Student: The target is the viral A-type inclusion protein from Fulvivirga: MNHLIKFFTLSICLLAISCAGNKTQEEANSTEESELPKEEQIEKSLYDEVMAVHDEMMPKMESMMEIKGRLIEMSDSLREAGKATESSVYVSAVDKIEGADEAMMGWMRQFKPNMEGMSHQEKVDYLTTQKNKMDSVKVVMQVAISNGDSLLSN

The starting binder is this nanobody, with both chains numbered sequentially: QVQLVESGGGLVQAGGSLRLSCAASRRLFILNPMAWFRQAPGKEREFVAKISYTGSPITYGDSVKGRFTISRDNAEYLVYLQMDSLKPEDTAVYYCAAESQRPVGRGFDISYYWGQGTQVTVSS

This is the structural model for those sequences.
């Protein structure tokens, strides 16, 4: 029995409009014209800012899982040795990692890349808000990773 | 390396209680949120509950919220599902699962490691 579980959130695929003439059927010539309406240029620039932060931080999710596993190993070892106070520091660091993971995954679940039904100003406001949220996610991830790395380098 | 074994299923009267247990391999247990699903005859597998390693957050399916409690014993690599106020509609095979999330491009894939399942039958 094949239990292939599909995505629970939308994958955000930014189609690369290639300089070699690769085109989507919908946006076949918009990028090559370099003359998108001013409003669309602003929207695209803001969208790219949001996605730049996302794309920078997404690969660090694997690092977070590795760090989490090692923190749990340290916590378990200390608890078995009767060092509950020391163990609890590692549990706290695991909690920060789990919170950071949920911050990124939660953001991805609610982000609406197509912004259907929004006016120009609504898209600008939405993307500005989403950029602030992604900046916050980045900080939460960086703090969790740095904290975990510091504990593991002892 | 990947083993999940459920136990504690059985026949119970409506209004009764039952506790399911899941023994998991250490690696699977520490790296993944642990979950329970169920599948009634002729139906698709339905999410029941999920719990992270630190025990928070906990998520429940709407149909079991308030009646079922998921918990974990991190020292013994055990996950429990306490089922109270059972109804005939809760009759199903219950599966322990470990939820694996992996970034793929700009999204992620979700996959599950499954146990063999344990039958719960709630009679009226």
């Amino acid at each position: 029995m094949n239990h292939l579980i599909k995505f629970f959130t939308l994958s955000i695929c930014l189609l690369a409009i290639s300089c070699a003439g690769n085109k989507t059927q919908e946006e076949a010539n918009s990028t090559e014209e370099s003359e998108l309406p001013k409003e669309e240029q602003i929207e695209k620039s803001l969208y790219d800012e949001v996605m730049a932060v996302h794309d920078e931080m997404m690969p660090k999710m694997e690092s977070m899982m590795e760090i989490k596993g090692r923190l749990i190993e340290m916590s378990d070892s200390l608890r078995e040795a009767g060092k509950a106070t020391e163990s609890s520091v590692y549990v706290s660091a695991v909690d920060k990692i789990e919170g950071a993971d949920e911050a990124m995954m939660g953001w991805m679940r609610q982000f609406k890349p197509n912004m259907e039904g929004m006016s120009h100003q609504e898209k600008v406001d939405y993307l500005t808000t989403q950029k602030n949220k992604m900046d916050s996610v980045k900080v939460v991830m960086q703090v969790a990773i740095s904290n975990g790395d510091s504990l593991l380098s002892n | 390396q990947v083993q999940l074994v459920e136990s504690g299923g059985g026949l119970v009267q409506a209004g009764g209680s039952l506790r399911l247990s899941c023994a998991a391999s250490r690696r699977l247990f520490i790296l993944n949120p642990m979950a329970w699903f169920r599948q009634a005859p002729g139906k698709e597998r339905e999410f029941v509950a999920k719990i992270s390693y630190t025990g928070s957050p906990i998520t429940y399916g709407d149909s079991v919220k308030g009646r079922f409690t998921i918990s974990r014993d991190n020292a013994e690599y055990l996950v429990y599902l306490q089922m109270d106020s059972l109804k005939p509609e809760d009759t199903a095979v219950y599966y322990c699962a470990a939820e694996s999330q992996r970034p793929v491009g700009r999204g992620f894939d979700i996959s599950y490691y499954w146990g063999q399942g344990t039958q719960v039958t709630v009679s009226s």

All structures and effects on binding here are computed predictions, not measurements.

How does the binder mutation p.Ile30Arg, in CDR1, fare?

Tutor: It ranks about level with the start, which remains our template. Like isoleucine, arginine rests against target Ile72. It adds a salt bridge to target Asp76, but the pose shifts and binder Arg26 loses its own bridge to that residue, so the effects may cancel.

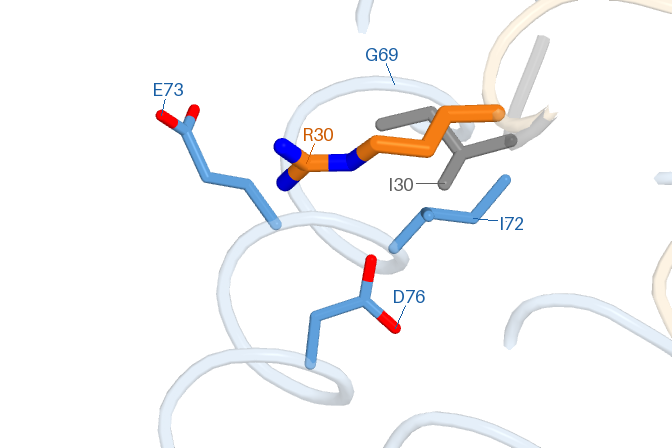
Close-up of p.Ile30Arg, with the old side chain gray, the new one orange, and target Gly69, Ile72, Glu73 and Asp76 blue. Each close-up shows one of several predicted models, with close polar atoms joined by dashes; only those that persist from model to model count as bonds in the text.

Student: What about p.Gly107Asn, in CDR3?

Tutor: This design comes out ahead in the prediction and becomes the template. Glycine only grazes target Met58 and Met108, and asparagine has no stable partner, so local contacts don't explain the gain. The binder resettles: its Leu31 meets target Met65, and its Lys50 pairs with target Glu102, though near the like-charged Arg109. Some packing on target His54 and Met105 is lost.

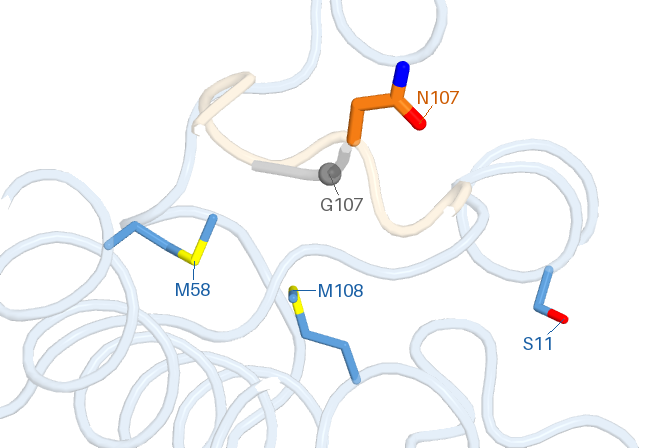
The p.Gly107Asn site with target Met58 and Met108.

Student: And p.Phe108Asn, next door?

Tutor: It is predicted to diminish binding. In this template, the ring lies against target Met51, His54, Met108, Phe111 and Pro113. Asparagine keeps only Met108, adding a hydrogen bond to its backbone, and the new contacts of binder Leu31 and Lys50 with target Met65 and Glu102 disappear. A small polar group seems a poor cover for this largely hydrophobic patch.

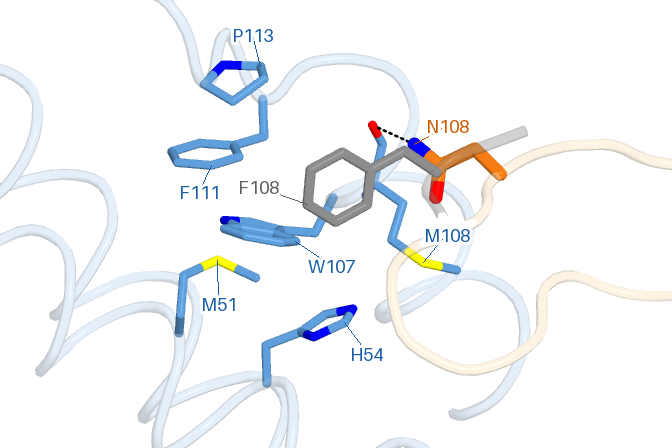
Target Met51, His54, Met108, Phe111 and Pro113 around p.Phe108Asn.

Student: What does p.Ile30Arg do with Asn107 in place?

Tutor: Here it ranks lower. Isoleucine only brushes target Lys68 and Ile72. Arginine also skims Gly69 and Glu73 but forms no salt bridge. Binder Ser52 and Pro103 actually gain packing, so the contacts offer no clear cause.

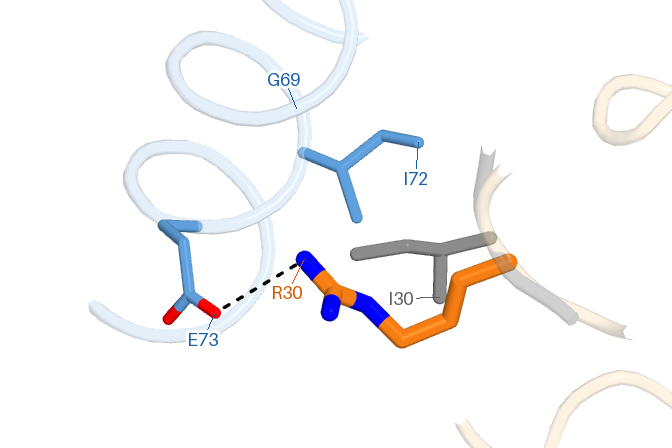
The p.Ile30Arg site with target Gly69, Ile72 and Glu73.

Student: How about p.Leu31Trp, also in CDR1?

Tutor: It is expected to reduce affinity sharply. Leucine sits against target Met65 and makes a backbone hydrogen bond to Lys68. With tryptophan, no reliable pose emerges. The bulky ring may not fit, but there are no trustworthy contacts to confirm that.

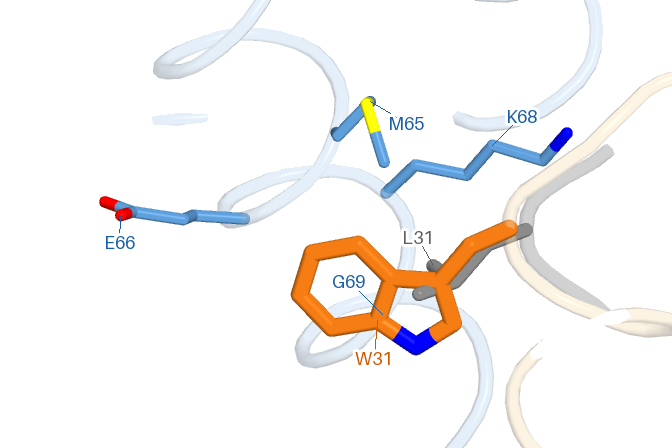
A view of p.Leu31Trp with target Met65, Glu66, Lys68 and Gly69.

Student: What happens with p.Gln101Arg, in CDR3?

Tutor: It is predicted to boost binding greatly, and joins Asn107 in the template. Glutamine touches target Met65 and hydrogen-bonds to target Asp101. Arginine forms a salt bridge with that aspartate and leans on target Met105, so its charged tip and long stem both appear useful. As the pose moves, binder Arg106 gains packing and a backbone hydrogen bond with target His54, and binder Phe108 reaches target Met58. Binder Leu31 and Lys50 let go of target Met65 and Glu102.

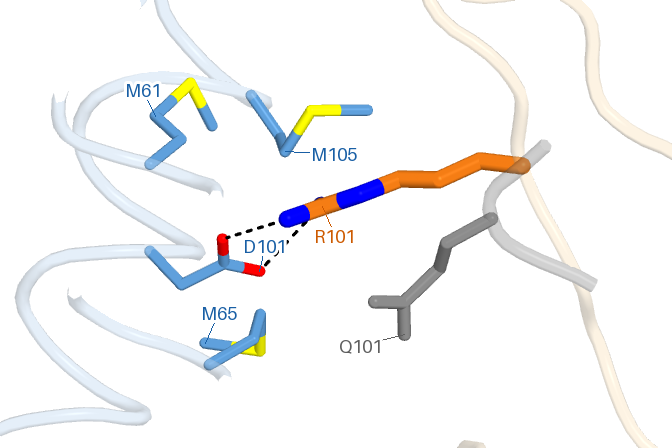
The p.Gln101Arg site with target Met65, Asp101 and Met105, the old binder overlaid on the new pose.

Student: And p.Arg101Ile at that same position?

Tutor: That design comes out far behind in the prediction. Isoleucine retains the contact with target Met105 but cannot pair with Asp101. The pose shifts, and binder Arg106 loses its backbone hydrogen bond to target His54. Hydrophobic contact alone apparently cannot replace the charge.

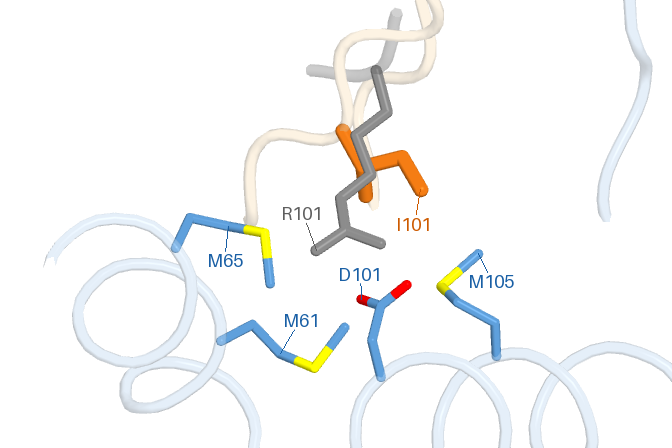
Target Met61, Met65, Asp101 and Met105 around p.Arg101Ile.

Student: How does p.Phe108Leu compare?

Tutor: It ranks lower than the template. Phenylalanine now spans target Met58, Met61, Met105 and Met108, whereas leucine reaches only Met58 and Met105. Methionines pack well against aromatic rings, and leucine, though hydrophobic, is probably too small to cover the cluster.

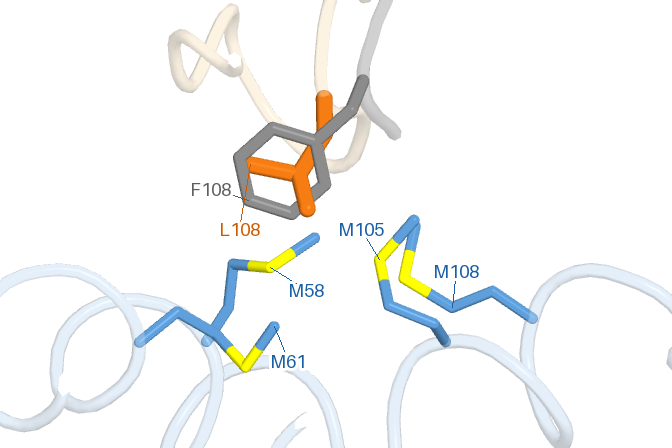
The p.Phe108Leu site among target Met58, Met61, Met105 and Met108.

Student: What about p.Ile30Arg on the template carrying Arg101?

Tutor: Predicted binding is essentially unchanged, and isoleucine stays. Either side chain lies against target Ile72. In the shifted pose, target Asp76 gains a hydrogen bond from binder Tyr53 and loses its salt bridge with binder Arg26, plausibly an even trade.

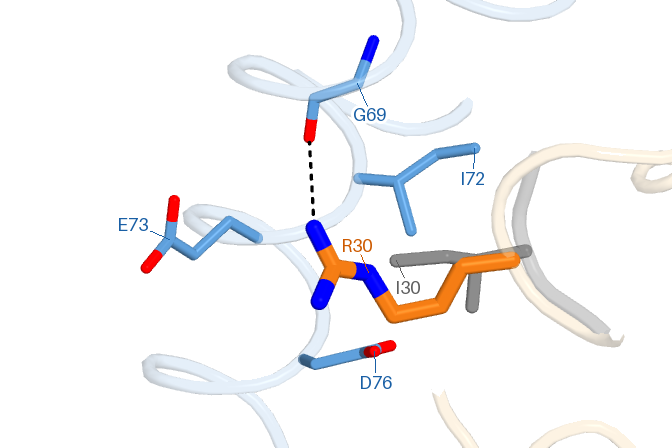
A view of p.Ile30Arg with target Ile72, Glu73 and Asp76, the old binder superimposed on the new pose.

Student: What does p.Arg106Tyr do in CDR3?

Tutor: It is expected to reduce affinity substantially. Although the pose moves, tyrosine preserves the packing against target Met51 and His54 and the backbone hydrogen bond to His54. What goes missing is the salt bridge to target Asp55, which suggests that the positive charge matters greatly here.

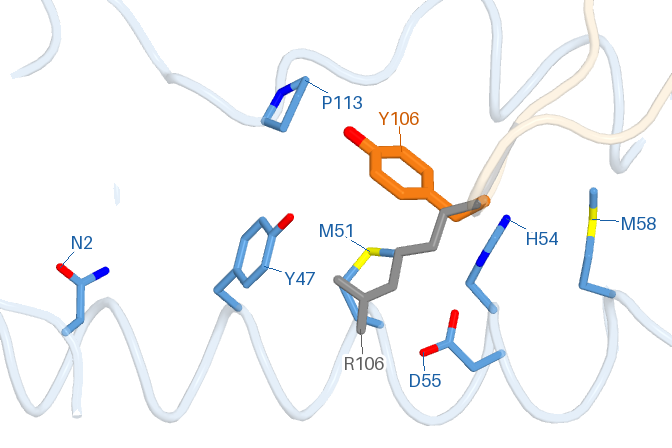
Target Met51, His54 and Asp55 beside p.Arg106Tyr.

Student: And p.Phe108Tyr?

Tutor: The two designs rank about equally, so the template keeps phenylalanine. Tyrosine covers the same target methionines, and its hydroxyl finds no new partner. Taken with asparagine and leucine, this points to the aromatic ring as the useful feature.

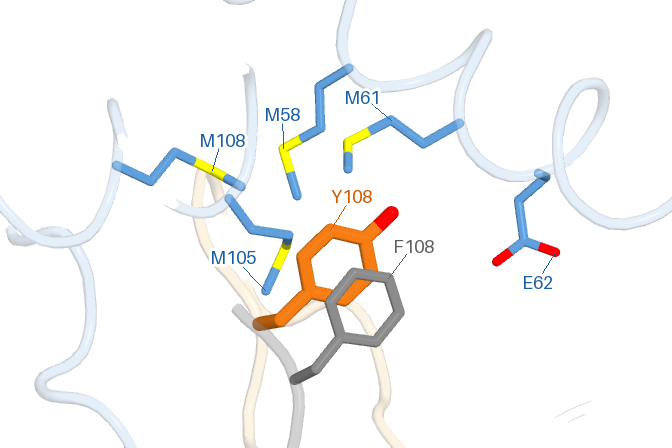
The p.Phe108Tyr site with target Met58, Met61, Met105 and Met108.

Student: Where does p.Arg101Val land?

Tutor: Far behind the template in the prediction. Valine still touches target Met105, but the salt bridge to Asp101 is gone. The binder shifts and picks up packing elsewhere, including Pro103 on target Met58, yet this apparently cannot make up for the lost charge pair, just as with isoleucine.

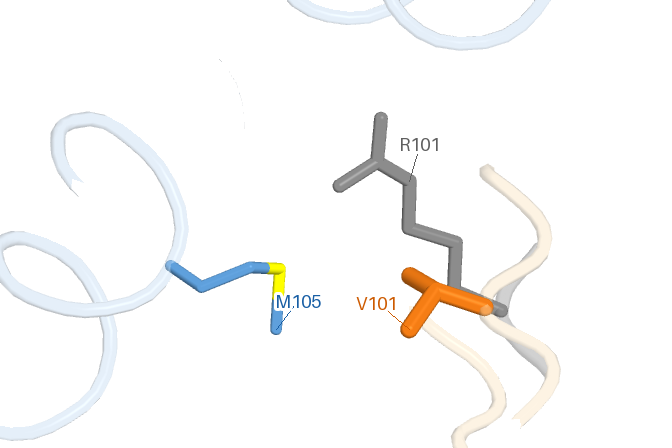
Target Met105 beside p.Arg101Val, with the old binder overlaid on the new pose.

Student: What about p.Thr54Leu, in CDR2?

Tutor: This mutation is predicted to diminish binding. Both residues fit against target Val94, Asp95 and Glu98, but only threonine hydrogen-bonds to the acids. Binder Ser52 and Tyr53 also lose their hydrogen bonds to Glu98, so the small hydroxyl-bearing side chain seems to support a wider network.

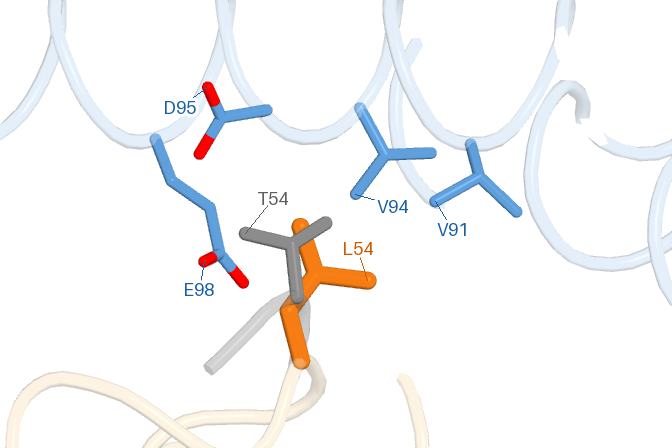
The p.Thr54Leu site with target Val91, Val94, Asp95 and Glu98.

Student: And p.Ser52Asp in the same loop?

Tutor: It ranks far lower. Serine hydrogen-bonds to target Glu98, whereas aspartate loses that bond and places a negative charge near target Glu102. Repulsion probably drives the change of pose, in which binder Tyr53 leaves target Ile72 and Glu98, and binder Thr54 leaves target Val94. New CDR1 contacts with target Lys68 and Glu73 don't appear to compensate.

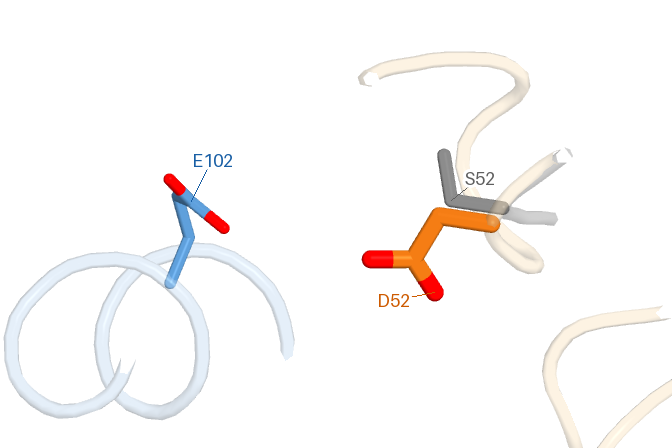
A view of p.Ser52Asp with target Glu102, the old binder superimposed on the new pose.

Student: How does p.Pro57Tyr fare?

Tutor: It is expected to enhance affinity, and this design becomes the template. Proline, in CDR2, scarcely reaches target Glu102, while tyrosine lies along Glu98, Gly99 and Glu102. Glycine's lack of a side chain probably leaves room for the ring on the helix. The pose also adjusts, and binder Ser56 gains a hydrogen bond to target Asp95.

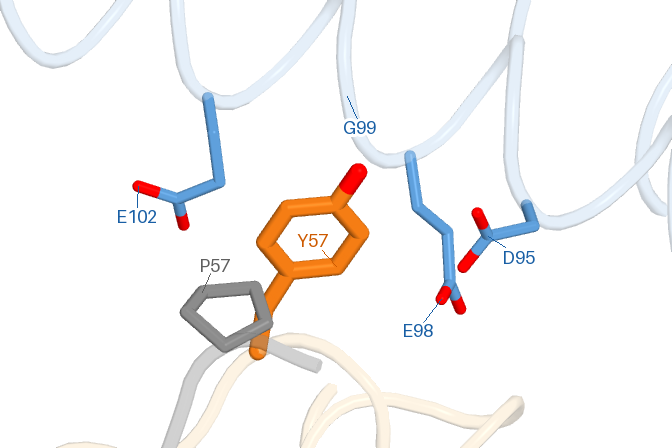
Target Asp95, Glu98, Gly99 and Glu102 around p.Pro57Tyr.

Student: What about p.Ser52Thr?

Tutor: It comes out about even in the prediction, so serine stays. Threonine keeps the hydrogen bond to target Glu98, consistent with a hydroxyl being what this position needs. Binder Tyr57 gains packing on target Asp95 and a hydrogen bond to its backbone, without evident benefit.

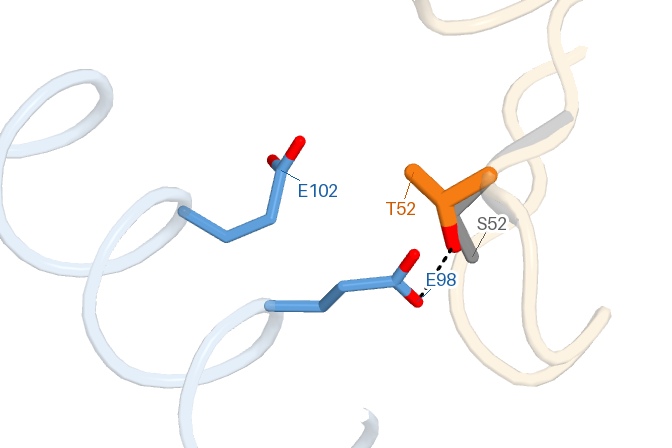
The p.Ser52Thr site with target Glu98 and Glu102.

Student: Which design is best overall?

Tutor: The one combining p.Pro57Tyr, p.Gln101Arg and p.Gly107Asn. It ranks far higher than the start, and its interface is predicted with confidence: QVQLVESGGGLVQAGGSLRLSCAASRRLFILNPMAWFRQAPGKEREFVAKISYTGSYITYGDSVKGRFTISRDNAEYLVYLQMDSLKPEDTAVYYCAAESRRPVGRNFDISYYWGQGTQVTVSS

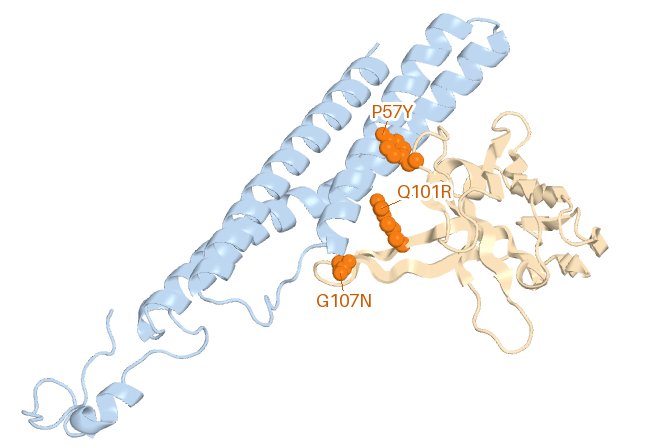
The whole final complex, with the target pale blue, the binder pale orange and side chains that differ from the start as orange spheres.

Student: So what does this target want from a binder?

Tutor: The predictions favor matching both the acids and the methionines on its helices. In CDR3, that means arginines at 101 and 106 to pair with target Asp101 and Asp55, and phenylalanine or tyrosine at 108 to cover the methionine cluster. Binder Asn107 is favored too, perhaps indirectly. In CDR2, they favor small hydroxyl-bearing residues at 52 and 54 for target Glu98 and Asp95, and tyrosine at 57 to lie over target Gly99.

They disfavor removing either arginine's charge, shrinking the side chain at binder position 108, replacing Thr54 with leucine, or putting an acid at 52. In CDR1, arginine at 30 offers no predicted advantage over isoleucine, and tryptophan at 31 is best avoided.